Side-chain changes in a minibinder against a bacterial DUF2237 protein

This site on a bacterial DUF2237 domain-containing protein posed a problem of mixed chemistry. Exposed methionines and phenylalanines lay among charged side chains and loop backbone, so a binder had to cover greasy surface without leaving polar groups stranded. The structures and binding effects described here are model predictions, and experiments might show something different.

Target sequence: MTTATNVLGTPLAPCCTSPMTGFYRDGCCNTGAGDMGVHVVCAQMTPEFLAFTKAQGNDLSTPMPAFQFPGLKPGDRWCLCAPRWQEALEAGVAPPVILDATHASAVEHVSLADLKNYAL

Starting binder, 81 residues: QTAKEYLEEFVEKNGYSEEEREVFKMFRSFLESQVRRKLRKLGLEFDEEIFLRYFREAVEKSLRKHREKGEFLALLFRIVT

Each mutant was made from, and compared with, the best design so far, called the reference. Target residues are identified as such, and all others belong to the binder.

A74G removed the methyl group of Ala74, which grazed target Phe67 from helix 4. Predicted affinity was essentially unchanged. Glycine kept the same marginal contact, suggesting that the methyl had contributed little.

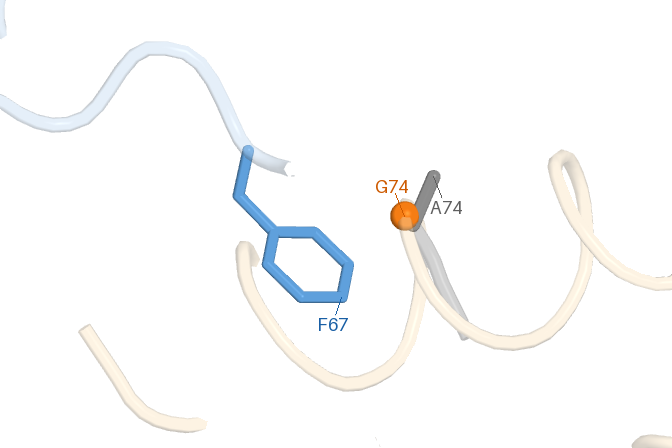
A74G beside target Phe67, with the old side chain gray, the new one orange and target residues blue. Here and below, any dashes link polar atoms that lie close in one sampled model; the text follows the consensus of the predictions, so the two can differ.

V80L enlarged a helix 4 residue lying at the edge of target His39, Asn58 and Cys81. The mutant matched the reference in predicted affinity. Leucine engaged those residues no more closely, although Ser29 and Phe30 adjusted their contacts.

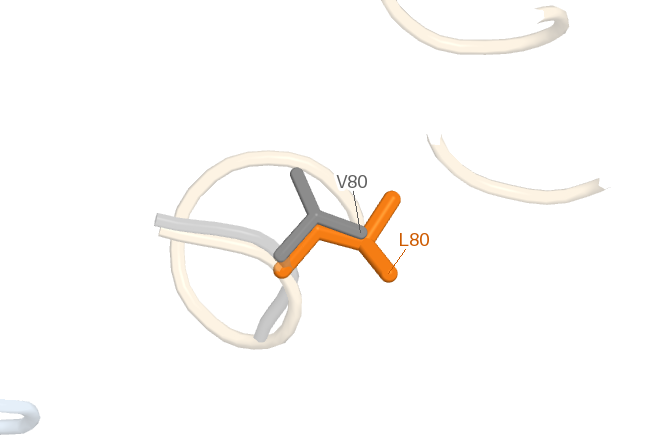
V80L, with no target residue near enough to be drawn.

F77W widened the helix 4 ring that rested against target Met64, Phe67 and Phe69. Predicted affinity held steady. Tryptophan met the same partners, so the patch apparently had room for extra bulk without rewarding it.

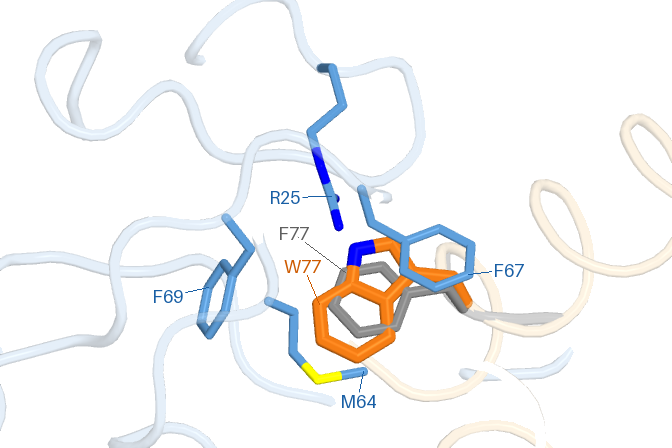
F77W with target Arg25, Met64, Phe67 and Phe69.

E19H, F30Y and L73S came together. In helix 2, Glu19 had touched target Met64 and hydrogen-bonded to the backbone of target Ala66, while Phe30 covered target Met36, Gly37 and Cys81. Leu73, in helix 4, lay against target Phe67. Predicted affinity was lower. His19 lost the hydrogen bond, Tyr30 bonded to the backbone of target Met36 and Gly37, and Ser73 still reached target Phe67. Ser29 also lost its bond to target Arg84. The losses may have outweighed the new bonds, but no single substitution could be blamed.

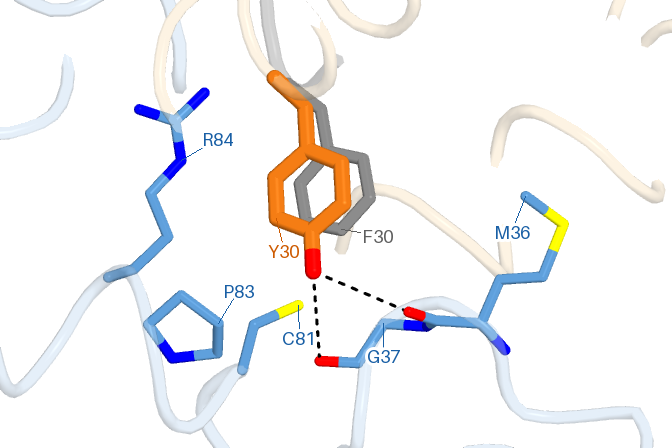
F30Y with target Met36, Gly37, Cys81, Pro83 and Arg84.

Another mutant combined E22W, R37V and L73W. Along helix 2, Glu22 had touched target Met64 near the like-charged target Asp59, and Arg37 had lain across target Pro83, Gln86 and Glu87, forming a salt bridge with target Glu90. Leu73 contacted target Phe67. There was no clear change in predicted affinity. Trp22 removed the charge clash, Val37 gave up the salt bridge, and Trp73 kept leucine's partner, so gains and losses may have cancelled.

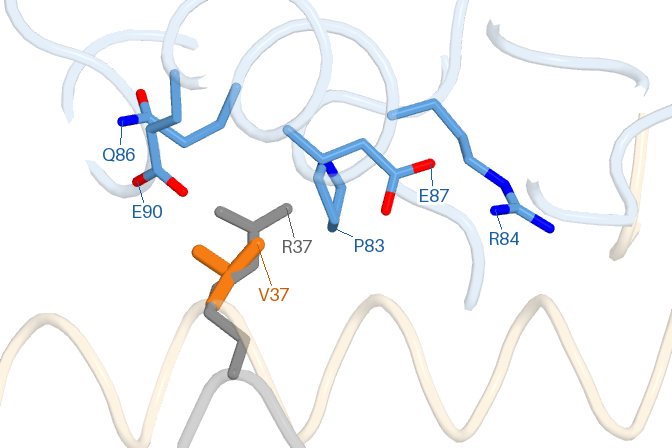
R37V with target Pro83, Arg84, Gln86, Glu87 and Glu90.

F77H put a smaller, more polar ring where Phe77 met target Met64, Phe67 and Phe69. Predicted affinity stayed about level. Histidine preserved those contacts, perhaps because a flat ring was sufficient.

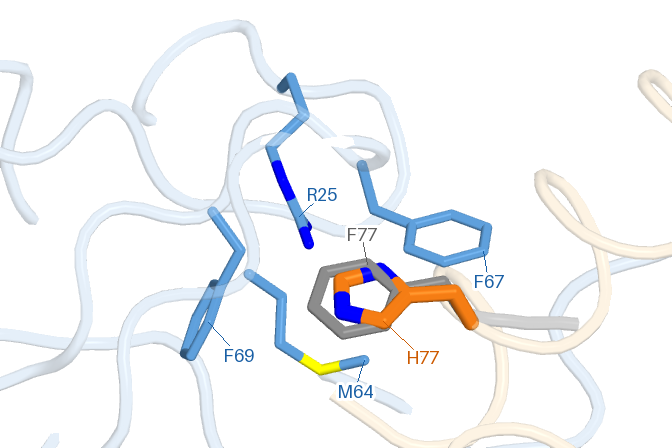
F77H with target Arg25, Met64, Phe67 and Phe69.

S33L replaced a helix 2 serine that hydrogen-bonded to target Glu87. Predicted affinity was much higher, and this mutant became the reference. Leu33 settled against target Pro83, Arg84 and Glu87, while Phe30 shifted from target Met36 to target Pro83. Charged side chains have hydrocarbon stems, and covering these along with the proline ring was probably worth more than a hydrogen bond for which water competes.

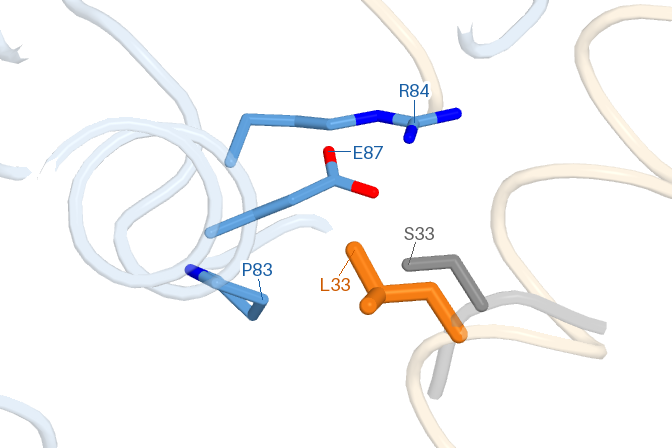
S33L with target Pro83, Arg84 and Glu87.

S29E, R40L and T81F were then introduced together. In helix 2, Ser29 had hydrogen-bonded to target Arg84 and the backbone of target Gln56, and Arg40 paired with target Glu90 in this reference. The terminal Thr81 had bonded to target Arg25 and touched target Leu60. The result was a far lower predicted affinity. Glu29 only brushed target Gly57, and Leu40 had no lasting partner. Phe81 lay against target Asn58, Asp59, Leu60 and Phe69 but lacked the bond to target Arg25. The added packing probably could not repay the combined loss of polar interactions.

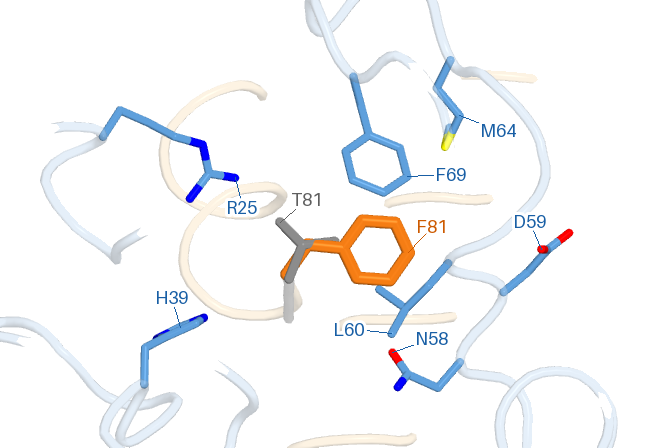
T81F with target Arg25, His39, Asn58, Asp59, Leu60 and Phe69.

F27I altered a helix 2 residue in faint contact with target Met36. It made little difference to predicted affinity. Isoleucine had no consistent target contact, which suggested a peripheral position.

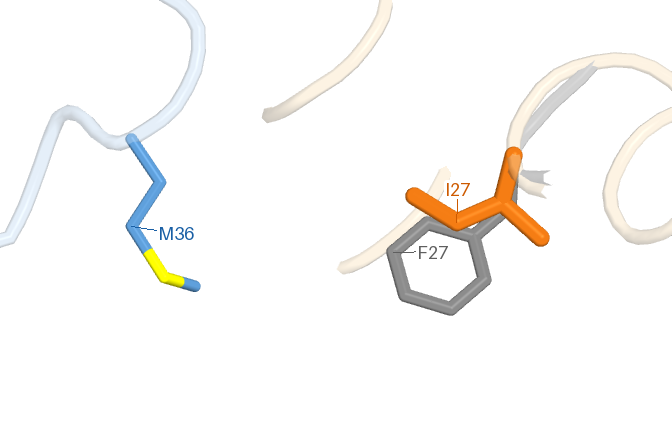
F27I beside target Met36.

E19L removed the charge from Glu19, which lay against target Met64. Predicted affinity came out lower. Leucine kept that contact, while Glu22 lost its own contact with target Met64 and Ala74 gained one with target Phe67. The position may prefer a polar tip, though the contacts gave no clear explanation.

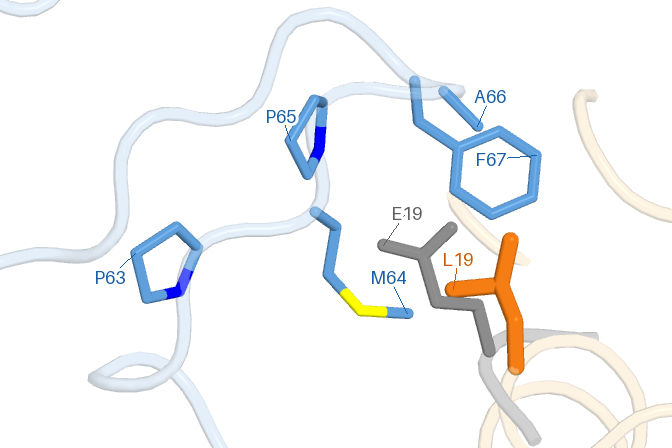
E19L with target Pro63, Met64, Pro65, Ala66 and Phe67.

L33I exchanged the leucine on target Pro83, Arg84 and Glu87 for its isomer. The mutant had lower predicted affinity. Isoleucine retained target Arg84 and Glu87 but missed the proline, probably because branching nearer the backbone put its bulk in a less useful place.

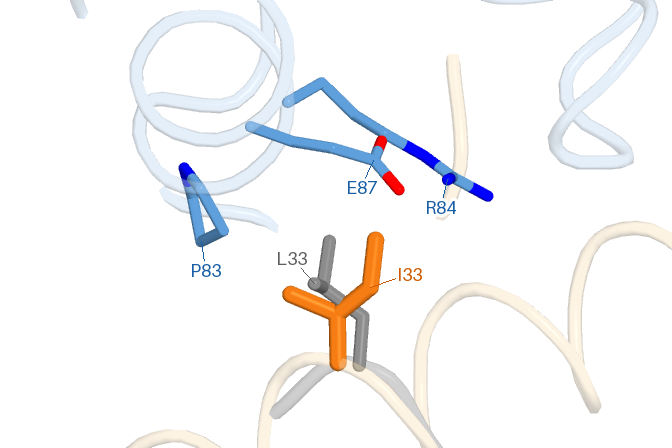
L33I with target Pro83, Arg84 and Glu87.

E19Q, R40E and R78Y each replaced a charged residue. Glu19 had touched target Met64, and Arg40 had paired with target Glu90. Arg78, in helix 4, had lain along target Phe23 and Arg25, hydrogen-bonding to the former's backbone. Predicted affinity was lower than that of the reference. Gln19 kept its contact, Glu40 lost the salt bridge, and Tyr78 let go of target Phe23. Those losses plausibly exceeded any benefit from removing a positive charge beside target Arg25.

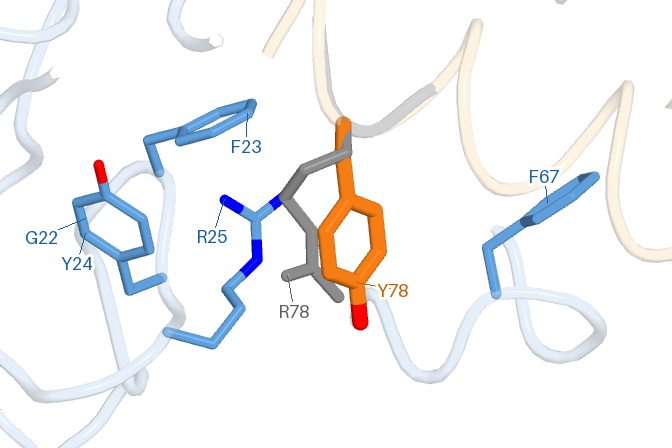
R78Y with target Gly22, Phe23, Tyr24, Arg25 and Phe67.

F30L, L31Y and L33F reshaped the middle of helix 2. Phe30 had covered target Gly37, Cys81 and Pro83, Leu31 had skimmed target Met36, and Leu33 had rested on target Pro83, Arg84 and Glu87. Predicted affinity was much lower. Leu30 made only glancing contacts, Tyr31 made none that persisted, and Phe33 lost target Arg84. Poorer fit at positions 30 and 33 was a likely cause, although the effects were not separated.

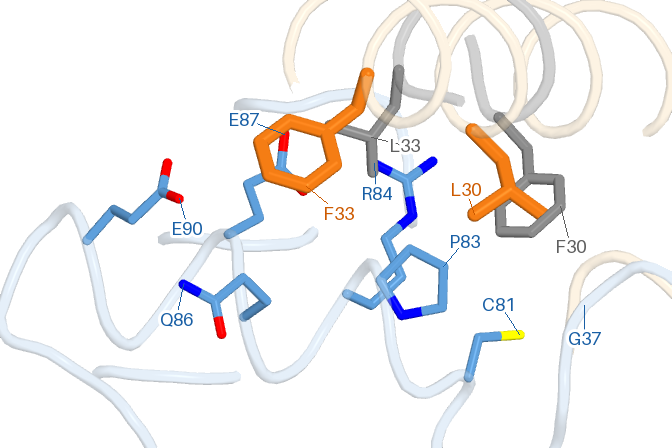
F30L and L33F with target Gly37, Cys81, Pro83, Arg84 and Glu87.

R37N shortened Arg37, which in this reference touched target Pro83 and Gln86 and bonded to the backbone of target His109. Predicted affinity hardly moved. Asparagine only just reached target Pro83, implying that the arginine's contacts were dispensable.

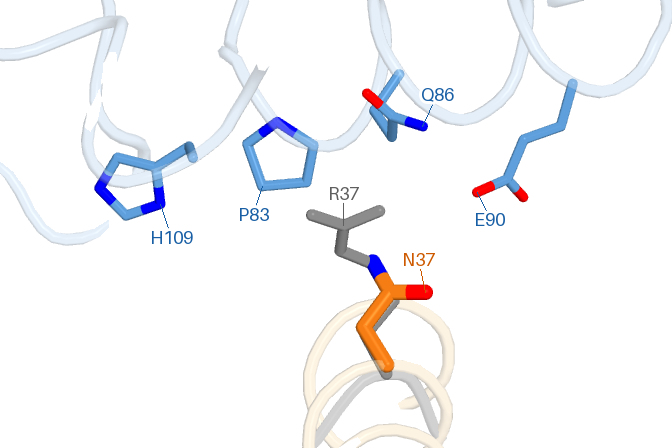
R37N with target Pro83, Gln86, Glu90 and His109.

F77Y added a hydroxyl to the ring against target Met64, Phe67 and Phe69. Mutant and reference were similar in predicted affinity. Tyrosine kept the same neighbours, and its hydroxyl apparently found no useful partner.

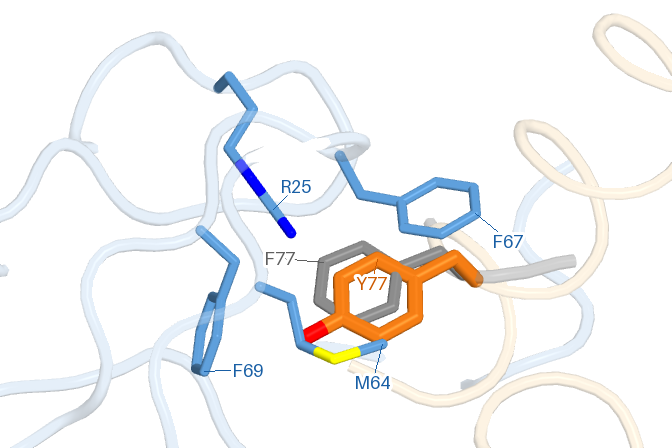
F77Y with target Arg25, Met64, Phe67 and Phe69.

A58I, A74E and F77H were combined next. Ala58, in helix 3, had no stable target contact, Ala74 grazed target Phe67, and Phe77 sat against target Met64, Phe67 and Phe69. Predicted affinity was higher, and all three substitutions joined S33L in the new reference. The contacts were unchanged and did not explain the gain. F77H alone had been neutral in the starting binder, so the other substitutions or the combination may have been responsible.

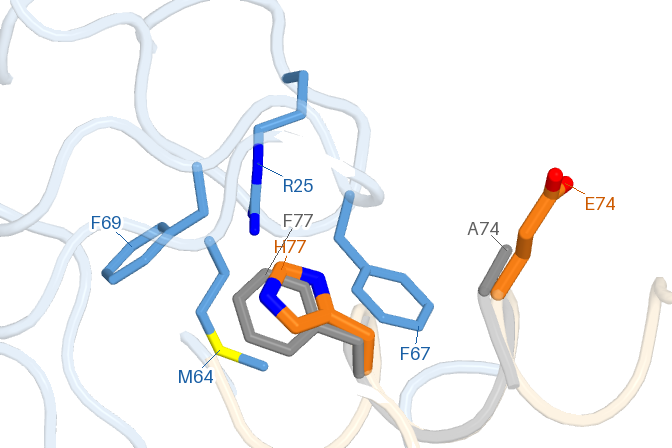
F77H and A74E with target Arg25, Met64, Phe67 and Phe69.

G15N, L33I and L63I followed. Neither Gly15, in a loop, nor Leu63, in helix 3, had a regular target partner, whereas Leu33 covered target Pro83, Arg84 and Glu87. This combination gave lower predicted affinity. Asn15 and Ile63 stayed off the interface, and Ile33 again missed target Pro83. Given its earlier effect alone, L33I was the likeliest cause.

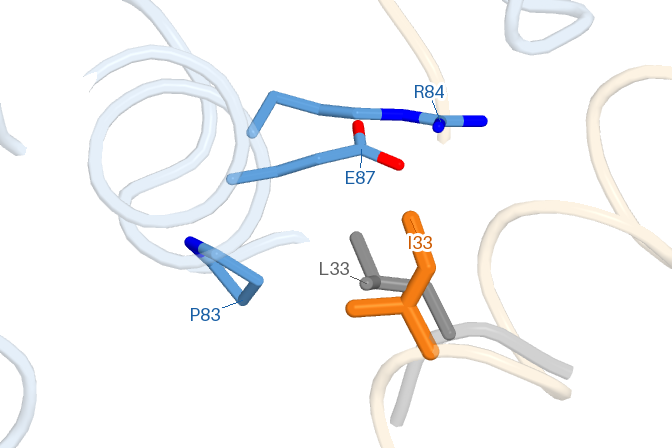
L33I beside target Pro83, Arg84 and Glu87.

E19Q swapped acid for amide where Glu19 touched target Met64 and bonded to the backbone of target Ala66. Predicted affinity remained comparable, and the reference was retained. Glutamine kept both interactions and also lay against target Ala66 and Phe67, suggesting that hydrogen bonding mattered more here than charge.

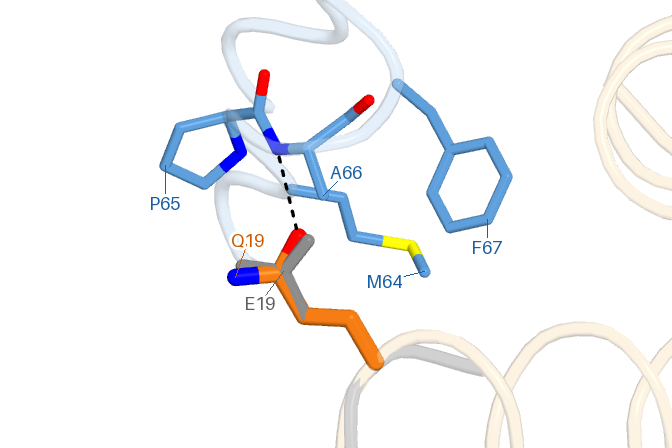
E19Q with target Met64, Pro65, Ala66 and Phe67.

The best design overall carried S33L, A58I, A74E and F77H. Its predicted affinity was much higher than that of the starting binder, and its interface was modelled with confidence.

Final sequence: QTAKEYLEEFVEKNGYSEEEREVFKMFRSFLELQVRRKLRKLGLEFDEEIFLRYFREIVEKSLRKHREKGEFLELLHRIVT

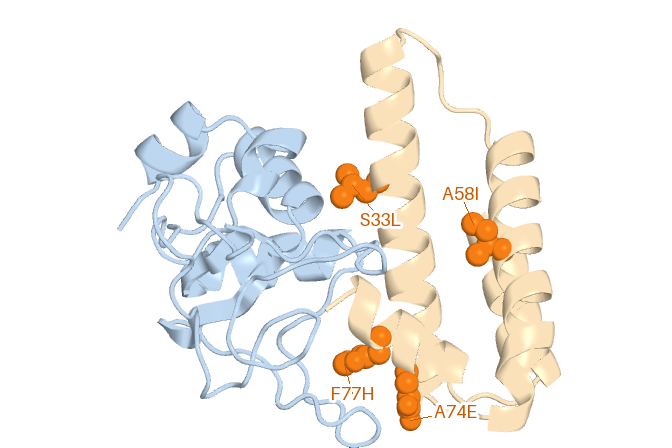
The final complex, with the target pale blue, the binder pale orange and side chains that differ from the start as orange spheres.

The predictions favored an interface carried by helices 2 and 4. The clearest preference was for leucine at binder position 33, spanning target Pro83, Arg84 and Glu87, where both serine and isoleucine gave lower predicted affinity. Position 19 suited glutamate or glutamine, while leucine was disfavored. Position 77 accepted every aromatic ring tried against target Met64, Phe67 and Phe69, and positions 27, 37, 74 and 80 tolerated the changes made. Ile58, Glu74 and His77 were favored only as a set.

Evidence from combined substitutions was less certain, but it supported keeping phenylalanine at 30, small hydrogen-bonding side chains at 29 and 81, and arginines at 40 and 78. The changes to avoid, according to the predictions, were those that loosened the packing around target Pro83 or stripped away several of the interface's polar contacts at once.